A single lysine partway along the target's first long helix offers a binder something rare on this surface: a positive charge flanked by greasy ground. The target is a nucleotidyltransferase domain-containing protein from the Bacillus cereus group, and the binder is an antibody Fv, a heavy and a light chain. Nothing here is measured: the structures are predicted, and each effect on binding is a computational call, based on how a structure prediction model rated the interface.

The target sequence is: MNEKAQKELHTLVKQITNTNQEVVKVILFGSYAYGSPNEDSDFDLCVLVNDTVENVREIRKQIHLSVYEIMETPIDLMVYQVSKFKARASNVVTLEYKIDKEGVVLHGEQ

The starting binder is: VH: EVQLVESGGGLVQPGGSLRLSCAASGFTDYFYAEHWVRQAPGKGLEWVAAILIVSDETYYADSVKGRFTISADTSKNTAYLQMNSLRAEDTAVYYCSRGNLLTGTFVWGQGTLVTVSS VL: DIQMTQSPSSLSASVGDRVTITCRASQDIVYRLAWYQQKPGKAPKLLIYSATTLQSGVPSRFSGSRSGTDFTLTISSLQPEDFATYYCQQYYSARLTFGQGTKVEIK

Predicted starting complex, target first:
Amino acid sequence: MNEKAQKELHTLVKQITNTNQEVVKVILFGSYAYGSPNEDSDFDLCVLVNDTVENVREIRKQIHLSVYEIMETPIDLMVYQVSKFKARASNVVTLEYKIDKEGVVLHGEQ
Amino acid sequence: EVQLVESGGGLVQPGGSLRLSCAASGFTDYFYAEHWVRQAPGKGLEWVAAILIVSDETYYADSVKGRFTISADTSKNTAYLQMNSLRAEDTAVYYCSRGNLLTGTFVWGQGTLVTVSS
Amino acid sequence: DIQMTQSPSSLSASVGDRVTITCRASQDIVYRLAWYQQKPGKAPKLLIYSATTLQSGVPSRFSGSRSGTDFTLTISSLQPEDFATYYCQQYYSARLTFGQGTKVEIK
């Protein structure tokens, strides 16, 4: 990952976590985490939120809006309550399993 | 290639304070955790504190929580450990180490000795 | 915290022997385990990361393996310069933990 992408991700993670207090973990996955990204690659972010969040789709929208003005690289944003993510990640054939085991944690304790 | 150099160690009385520095030479990015790890004379390695640079989150061992503060100044490529209310059991060689979050590799400094004694 | 139980605490071996050191993690840490060599008065030197990947410049007689939460460092043919203390370290959590260390002495 080049320096420009690293600085952009740093700024994104700081914005997400500073403006969305319900966020407990941010995990990078996809080509920037384990692959060979190119100039057209999206940032793939998995964001875990407190289980008290009622409407995950609304919080996903709020997170996206919080970074819209500062992002240059498109993001692919997956948002879960912590318990729902853990339930899906317990099955070895899921994307969530791979994210949990191999993703790069950018915020929150692993 | 990153090289780490610790400084600020020395002799201090119990209850005193010291500030350790970890200066990095070479390229700095945001995808690392900076750690302090200590080794008391004749003992094993004990993790002390961490800062996750990308998010500025900090973590502390229970033995130092409330007394030590880790910080980083990315503009100076330097991390710090502020050690307050020092105790005899804090006597150790203190290493800084950087863990690369993408590769899983760690780079270590040479260590700086802290001696807490009357 | 994730506990790393390392064994043995010490061993004596002859040049040419196969040496095996083990660590057990108290929970699943995937492949996020490193092995270090430390000589007196020196900082730890990274030998293996990601449980099985040899660090650049480390002799091929060193290898690592994983079976679940059990991890092994193997020295296939012990050399005189391998006299040192060895540590495992998990980095699954930002709260790093280390095994207690294994002192390898040459007979």

Residues are numbered straight along each chain as shown. The lysine is Lys14, and in the starting model heavy Asp56 forms a salt bridge with it. Around it, the heavy chain covers the first helix (Gln6, Leu9, His10) and the strand from Val104 to His107. The light chain sits over Lys101, Glu102 and Gly103, and both chains reach the C-terminal tail, which ends at Gln110. The starting design is the first baseline. Each mutant changes the current baseline, and replaces it only if it is predicted to bind better.

Will heavy D29L, in the first heavy loop, let the binder engage the target more strongly? No, less strongly, by prediction, so the baseline stands. Asp29 rests against the target's Gln6 in the baseline, and the model finds no reliable placement for Leu29. A likely reason is polarity: aspartate suits a polar neighbor such as Gln6, while leucine offers it only a greasy surface.

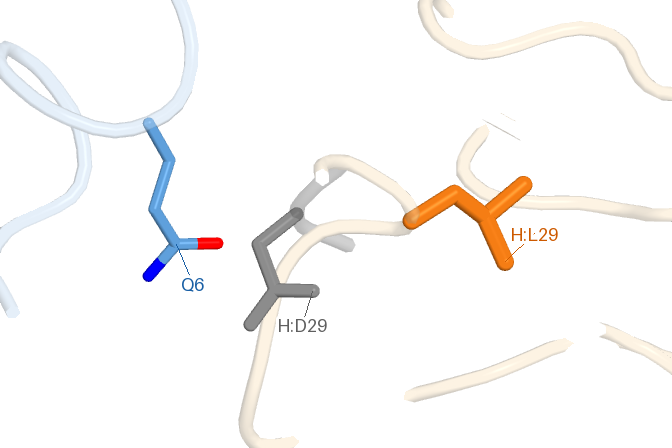
Heavy D29L beside the target's Gln6, with the old side chain in gray, the new one in orange and the target in blue. Here and below, any dashes link polar atoms that lie close in one sampled model; some don't hold up in repeat predictions, and the text doesn't count them.

If the heavy F31E mutant were made, would it lose its grip on the target? Yes, its grip is predicted to loosen, and the baseline is kept. Phe31, also in the first heavy loop, nestles among the target's Met1, Gln6, Leu9 and Leu106. Glu31 has no dependable pose there. Three of those four neighbors are hydrophobic, so a negative charge probably pays a price for being placed among them.

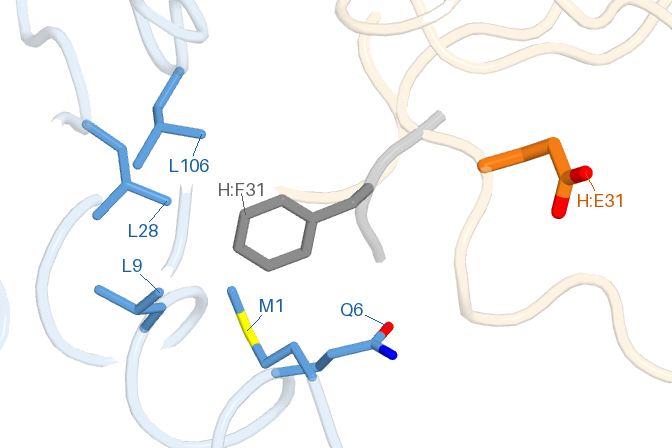
Heavy F31E, laid onto the earlier design's pose, near the target's Met1, Gln6, Leu9, Leu28 and Leu106.

Is light R32T, in the first light loop, deleterious to binding of the target? Yes, deleterious, according to the model, and the baseline does not change. The Arg32 side chain hydrogen-bonds to the target's backbone at Lys101, Glu102 and Gly103. None of that can be confirmed for Thr32, whose position is uncertain. Threonine is much shorter and uncharged, so it probably can't span the same stretch of backbone.

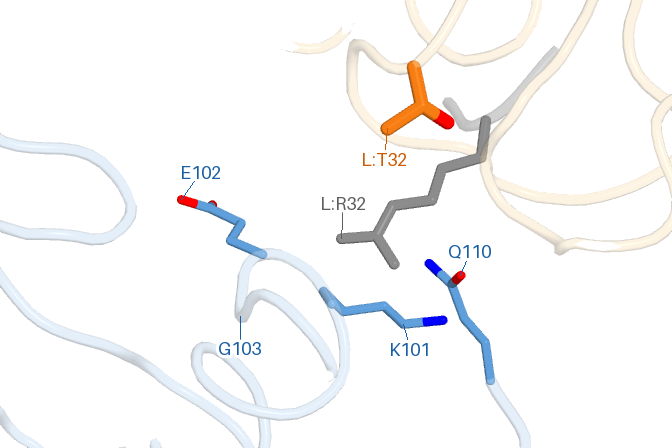
Light R32T near the target's Lys101, Glu102, Gly103 and Gln110.

How does light Y92V, in the third light loop, look for binding? Promising: predicted binding improves, and this mutant becomes the baseline. Tyr92 packs against the target's Gln110, whereas Val92 has no steady contact of its own. The gains appear on the heavy chain, where Phe31 now touches His10, Leu52 meets Gln110, and the backbone of Val54 hydrogen-bonds to Lys14. In exchange, Phe31 leaves Gln6, and Val54 gives up His10's hydrogen bond and its packing on Leu106. Losing the bulky ring may let the chains settle differently, but the contacts don't prove it.

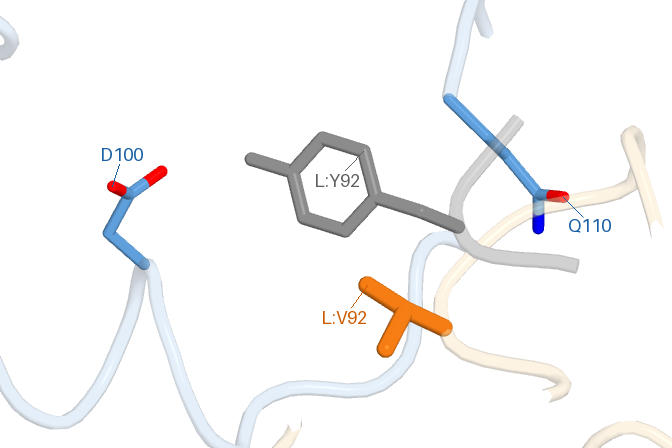
Light Y92V near the target's Asp100 and Gln110.

Does heavy L102M, in the third heavy loop, make the binder stick better to the target? No, the prediction is that it makes binding worse, and the baseline holds. Leu102 now packs on the target's Met1 and Gln6, while Met102 keeps Met1 but drops Gln6. Both side chains are hydrophobic, so polarity is not the issue. Methionine's longer, more flexible chain may simply fit this spot less well than compact, branched leucine.

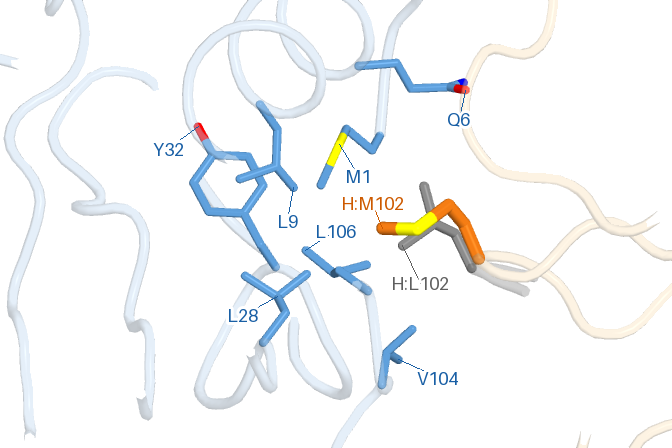
Heavy L102M near the target's Met1, Gln6, Leu9, Leu28, Tyr32, Val104 and Leu106.

Does heavy Y30E, in the first heavy loop, turn this binder into a better or a worse one? A much worse binder, by prediction, and the baseline remains. Tyr30 lays its side chain across three residues of the target's helix, Gln6, Lys7 and His10. Glu30 can't be placed with any confidence. One might hope for a charge attraction to Lys7, but it evidently doesn't rescue the mutant. Losing the broad aromatic ring is the likelier cost.

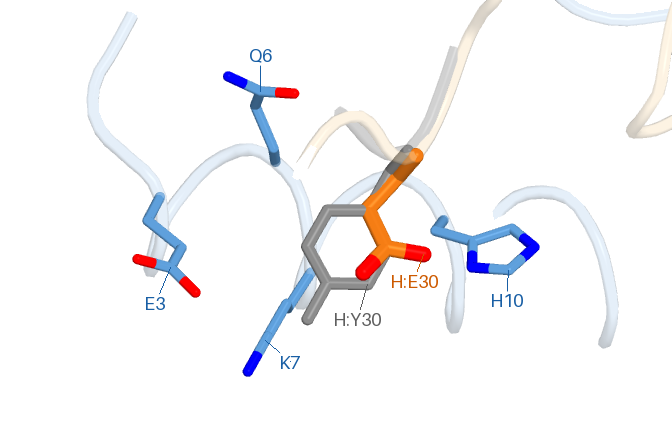
Heavy Y30E near the target's Glu3, Gln6, Lys7 and His10.

Will heavy F31V let the binder engage the target more strongly? No, far less strongly in the model's estimate, so the baseline carries on. Phe31 now packs on the target's Leu9, His10 and Leu106, and the pose of Val31 is too uncertain to read. Valine stays hydrophobic but is smaller and has no ring, so it may fill the space poorly in this particular baseline. The contacts can't settle the matter.

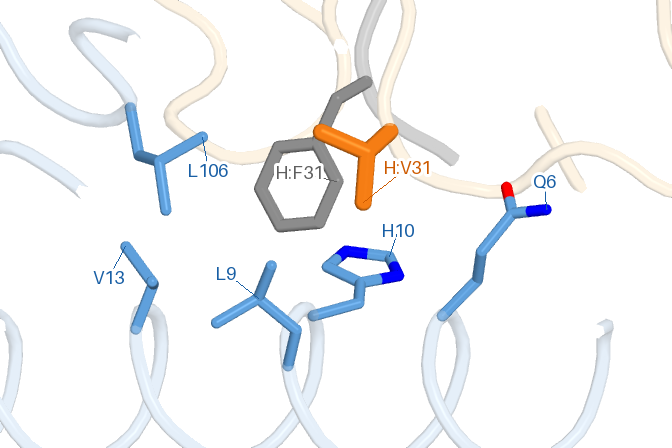
Heavy F31V near the target's Gln6, Leu9, His10, Val13 and Leu106.

If the heavy F31N mutant were made, would it lose its grip on the target? Yes, its grip is predicted to loosen badly, and the baseline is unchanged. The same Phe31 contacts with Leu9, His10 and Leu106 are at stake, and Asn31 yields no trustworthy replacement for them. Asparagine's polar amide is probably a poor match for the two leucines, much as a charged side chain would be.

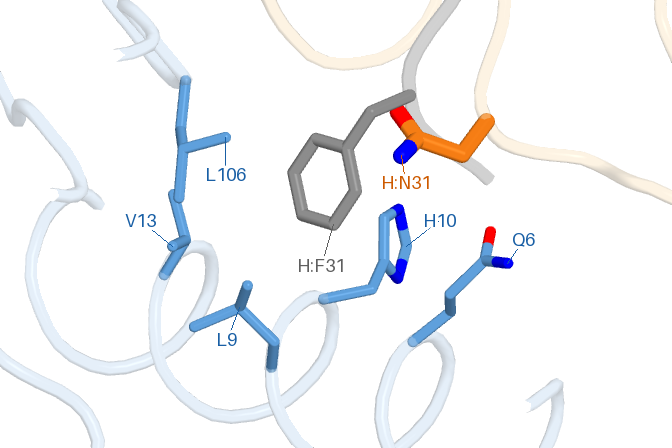
Heavy F31N, laid onto the earlier design's pose, near the target's Gln6, Leu9, His10, Val13 and Leu106.

Is heavy Y59F, just after the second heavy loop's acidic stretch, deleterious to binding of the target? Yes, strongly deleterious by prediction, and the baseline stays put. This edit removes a single hydroxyl group and leaves the ring. In the baseline, the Tyr59 side chain hydrogen-bonds to the backbone of the target's Gln110. Phenylalanine cannot make that bond, and the model gives no clear pose for it. The hydroxyl therefore seems to matter a great deal.

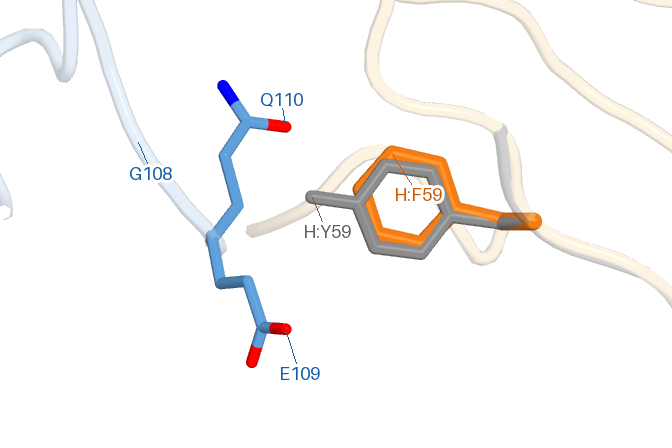
Heavy Y59F, laid onto the earlier design's pose, near the target's Gly108, Glu109 and Gln110.

How does heavy S55A, in the second heavy loop, look for binding? Unremarkable, with predicted binding about unchanged, so the baseline is retained. Ser55 makes only light contact with the target's His107 and Gly108 here, and Ala55 packs on His107. Both side chains are small, and serine's hydroxyl has no hydrogen bond to lose in this baseline, which probably explains the tie.

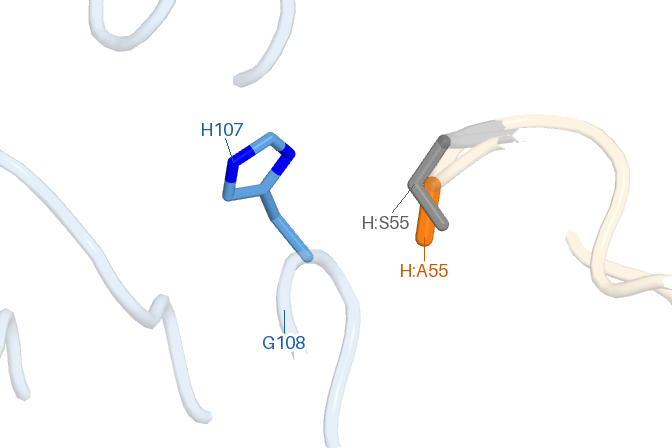
Heavy S55A near the target's His107 and Gly108.

Does heavy Y30L make the binder stick better to the target? No, it is expected to make binding worse, and the baseline is not replaced. Leu30 still packs on the target's Gln6, and its backbone gains a hydrogen bond to that residue. But the contacts Tyr30 makes with Lys7 and His10 disappear. Leucine is hydrophobic but smaller than tyrosine and not aromatic, so it likely covers less of the helix.

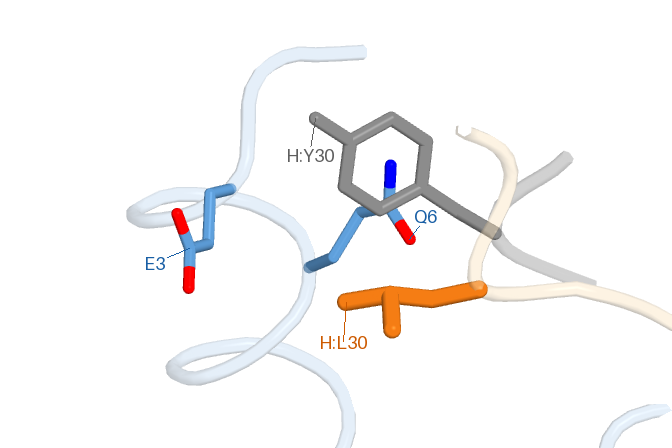
Heavy Y30L, with the old binder laid onto the new pose, near the target's Glu3 and Gln6.

Does light V30K, in the first light loop, turn this binder into a better or a worse one? A much worse binder, the model predicts, and the baseline survives. Val30 packs on the target's Lys101 and Glu102, while Lys30 has no pose worth trusting. The new positive charge would arrive close to Lys101, which is also positive, and that repulsion may outweigh any attraction to Glu102.

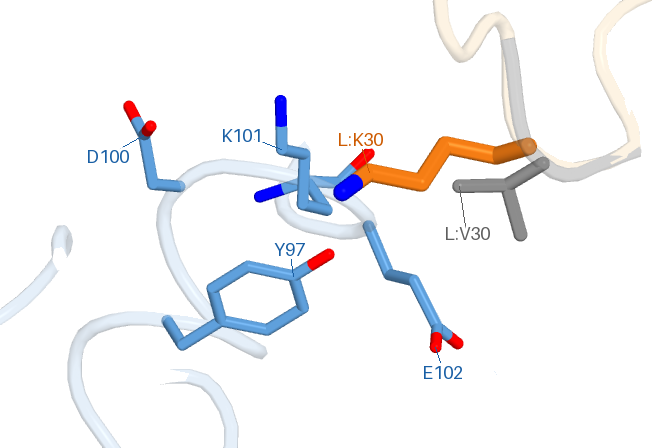
Light V30K, laid onto the earlier design's pose, near the target's Tyr97, Asp100, Lys101 and Glu102.

Will heavy S55R let the binder engage the target more strongly? No, less strongly, by prediction, and the baseline keeps its place. Yet Arg55 touches more of the target than Ser55 does: it packs on Val105, Leu106, His107 and Gly108, and its side chain hydrogen-bonds to Gly108's backbone. The losses lie elsewhere. Heavy Leu52 lets go of Gln110, the backbone of heavy Val54 loses Lys14, and the backbone of light Ala94 loses Gln110. Arginine's bulk may push neighboring contacts out of place.

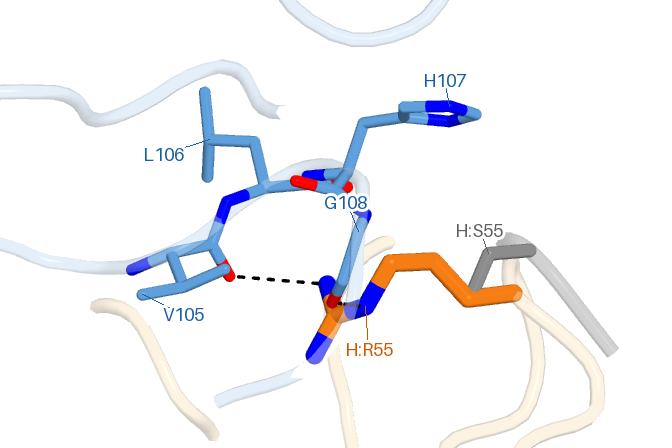
Heavy S55R near the target's Val105, Leu106, His107 and Gly108.

If the heavy E57D mutant were made, would it lose its grip on the target? No, its grip is predicted to tighten, and this mutant becomes the new baseline. Glu57, in the second heavy loop, only packs on the target's Gly108. Asp57 packs on His107 and hydrogen-bonds through its side chain to both His107 and the backbone of Gly108. Phe31 shifts too, regaining Met1 and Gln6 and leaving His10, while the Leu52 contact with Gln110 and Val54's backbone bond to Lys14 are lost. The acid is the same but one carbon shorter, which may suit this close spot better.

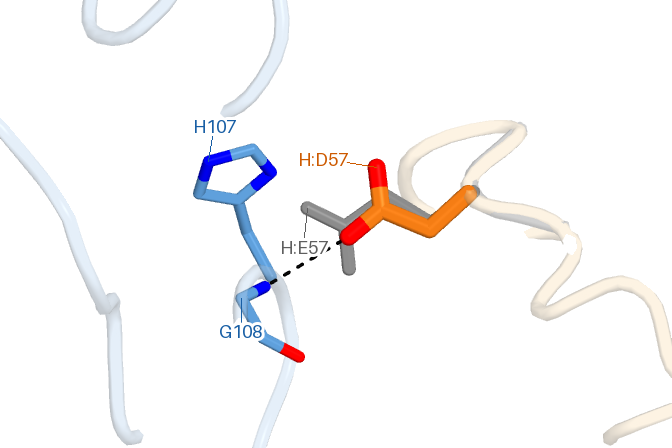
Heavy E57D, with the old binder laid onto the new pose, near the target's His107 and Gly108.

Is light R32Y deleterious to binding of the target? Yes, severely so in the prediction, and the baseline is untouched. Arg32's side chain hydrogen-bonds to the backbone of Glu102 and Gly103 and packs on Glu102. Tyr32 can't be positioned reliably. Tyrosine is large and can hydrogen-bond, but it lacks arginine's positive charge and its several hydrogen-bonding groups, so it is probably a poor stand-in.

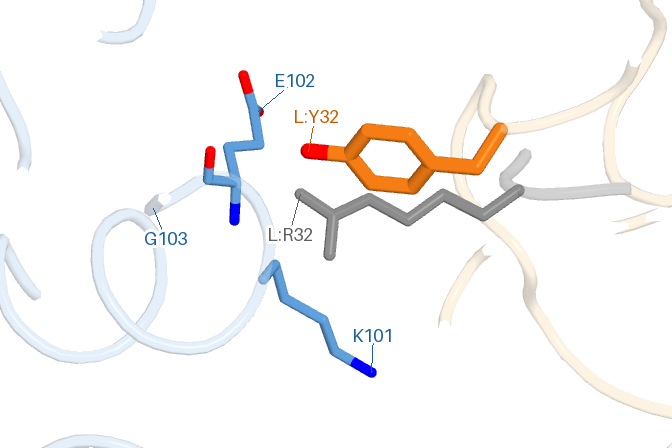
Light R32Y near the target's Lys101, Glu102 and Gly103.

How does heavy F31V look for binding now that Asp57 is in the baseline? Promising: predicted binding improves, and the mutant becomes the baseline. Phe31 packs on Met1, Gln6, Leu9, Leu28 and Leu106, with a backbone hydrogen bond to Gln6, while Val31 keeps only Gln6 and Leu9. Nearby, Tyr30 gains packing and a hydrogen bond to Glu3 but leaves His10, whose backbone partner changes from Val54 to Ile53. Leu101 also drops Val104. The same edit does badly with Glu57, so its value appears to depend on the setting. A smaller side chain may leave Tyr30 freer to move, but the contacts don't fully explain the reversal.

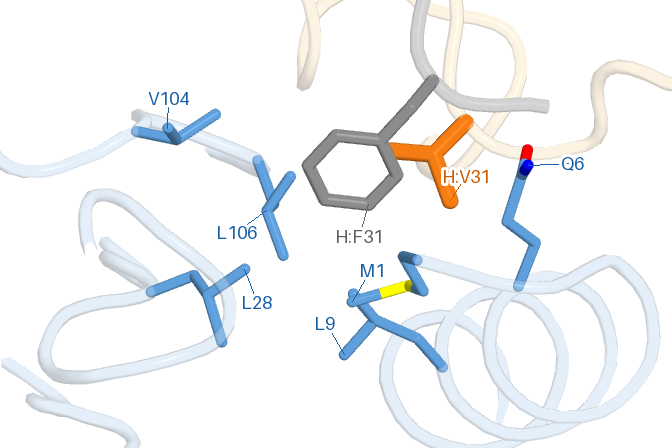
Heavy F31V near the target's Met1, Gln6, Leu9, Leu28, Val104 and Leu106.

Does light R32D make the binder stick better to the target? No, it is predicted to make binding much worse, and the baseline persists. The Arg32 side chain holds the backbone of Glu102 and Gly103, and no convincing pose emerges for Asp32. Aspartate is shorter and brings a negative charge close to the target's own Glu102, so both reach and charge probably count against it.

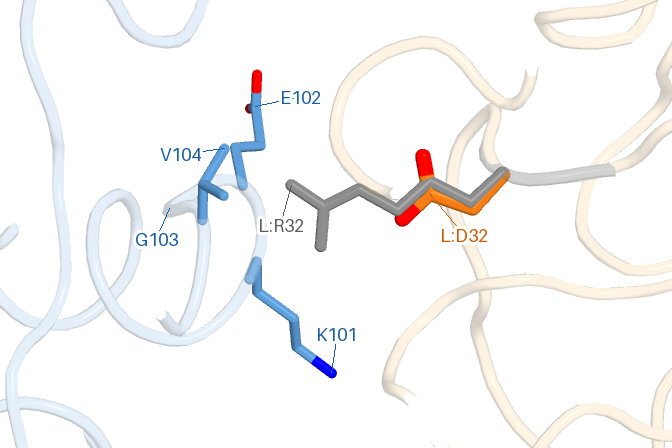
Light R32D, laid onto the earlier design's pose, near the target's Lys101, Glu102, Gly103 and Val104.

Does heavy I53F, in the second heavy loop, turn this binder into a better or a worse one? A worse binder, by prediction, so the baseline is kept. The backbone hydrogen bond from residue 53 to the target's His10 survives the edit. What changes is Tyr30, which gives up Glu3 and its backbone bond to Gln6 for packing and a backbone bond at Met1, while heavy Tyr32 picks up Val104. Phenylalanine's extra bulk may disturb that neighboring loop.

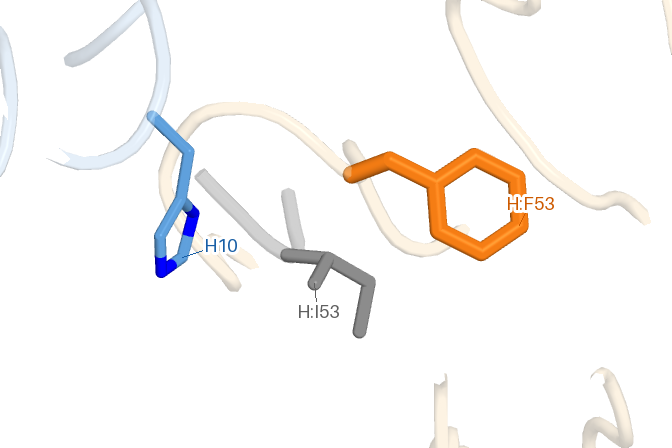
Heavy I53F near the target's His10.

The best design overall therefore carries light Y92V, heavy E57D and heavy F31V, and is predicted to bind far better than the start, with moderate confidence in its modelled interface.

The final binder is: VH: EVQLVESGGGLVQPGGSLRLSCAASGFTDYVYAEHWVRQAPGKGLEWVAAILIVSDDTYYADSVKGRFTISADTSKNTAYLQMNSLRAEDTAVYYCSRGNLLTGTFVWGQGTLVTVSS VL: DIQMTQSPSSLSASVGDRVTITCRASQDIVYRLAWYQQKPGKAPKLLIYSATTLQSGVPSRFSGSRSGTDFTLTISSLQPEDFATYYCQQYVSARLTFGQGTKVEIK

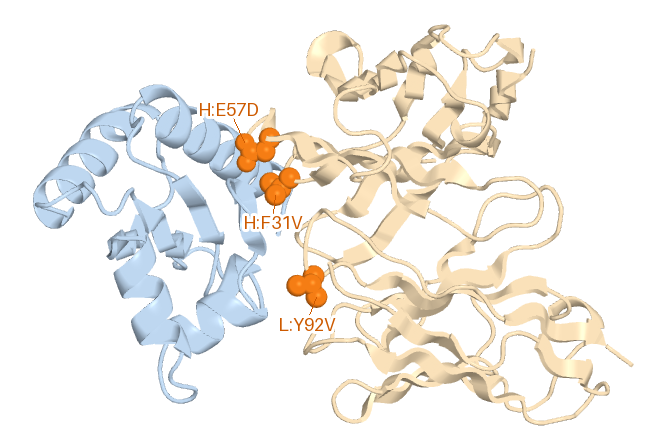
The whole final complex, with the target in pale blue, the binder in pale orange and the side chains that differ from the start as orange spheres.

So what does this target want from a binder? Along its first helix, the predictions favor a tyrosine at heavy 30, since neither an acid nor leucine replaces it. Heavy 31 should be hydrophobic: glutamate and asparagine both fail there, while the choice between phenylalanine and valine seems to depend on the rest of the design. Aspartate at heavy 29 is preferred to leucine, isoleucine at heavy 53 to phenylalanine, and leucine at heavy 102 to methionine. The salt bridge from heavy Asp56 to Lys14 looks worth keeping, although no mutant tests it.

At the strand and tail, the predictions favor a short acid at heavy 57 to meet His107 and Gly108, and a tyrosine at heavy 59, hydroxyl included. Heavy 55 is best kept small, because alanine matches serine while arginine costs binding despite its added contacts.

On the light side, arginine at position 32 looks hardest to replace: threonine, tyrosine and aspartate all fall short of its hold on the target's backbone. Valine is favored over lysine at light 30, beside Lys101, and over tyrosine at light 92. What to avoid, then, is charge or strong polarity among the leucines, added positive charge near Lys101, and bulk where the loops already fit closely. More contacts at one residue don't guarantee a better predicted binder.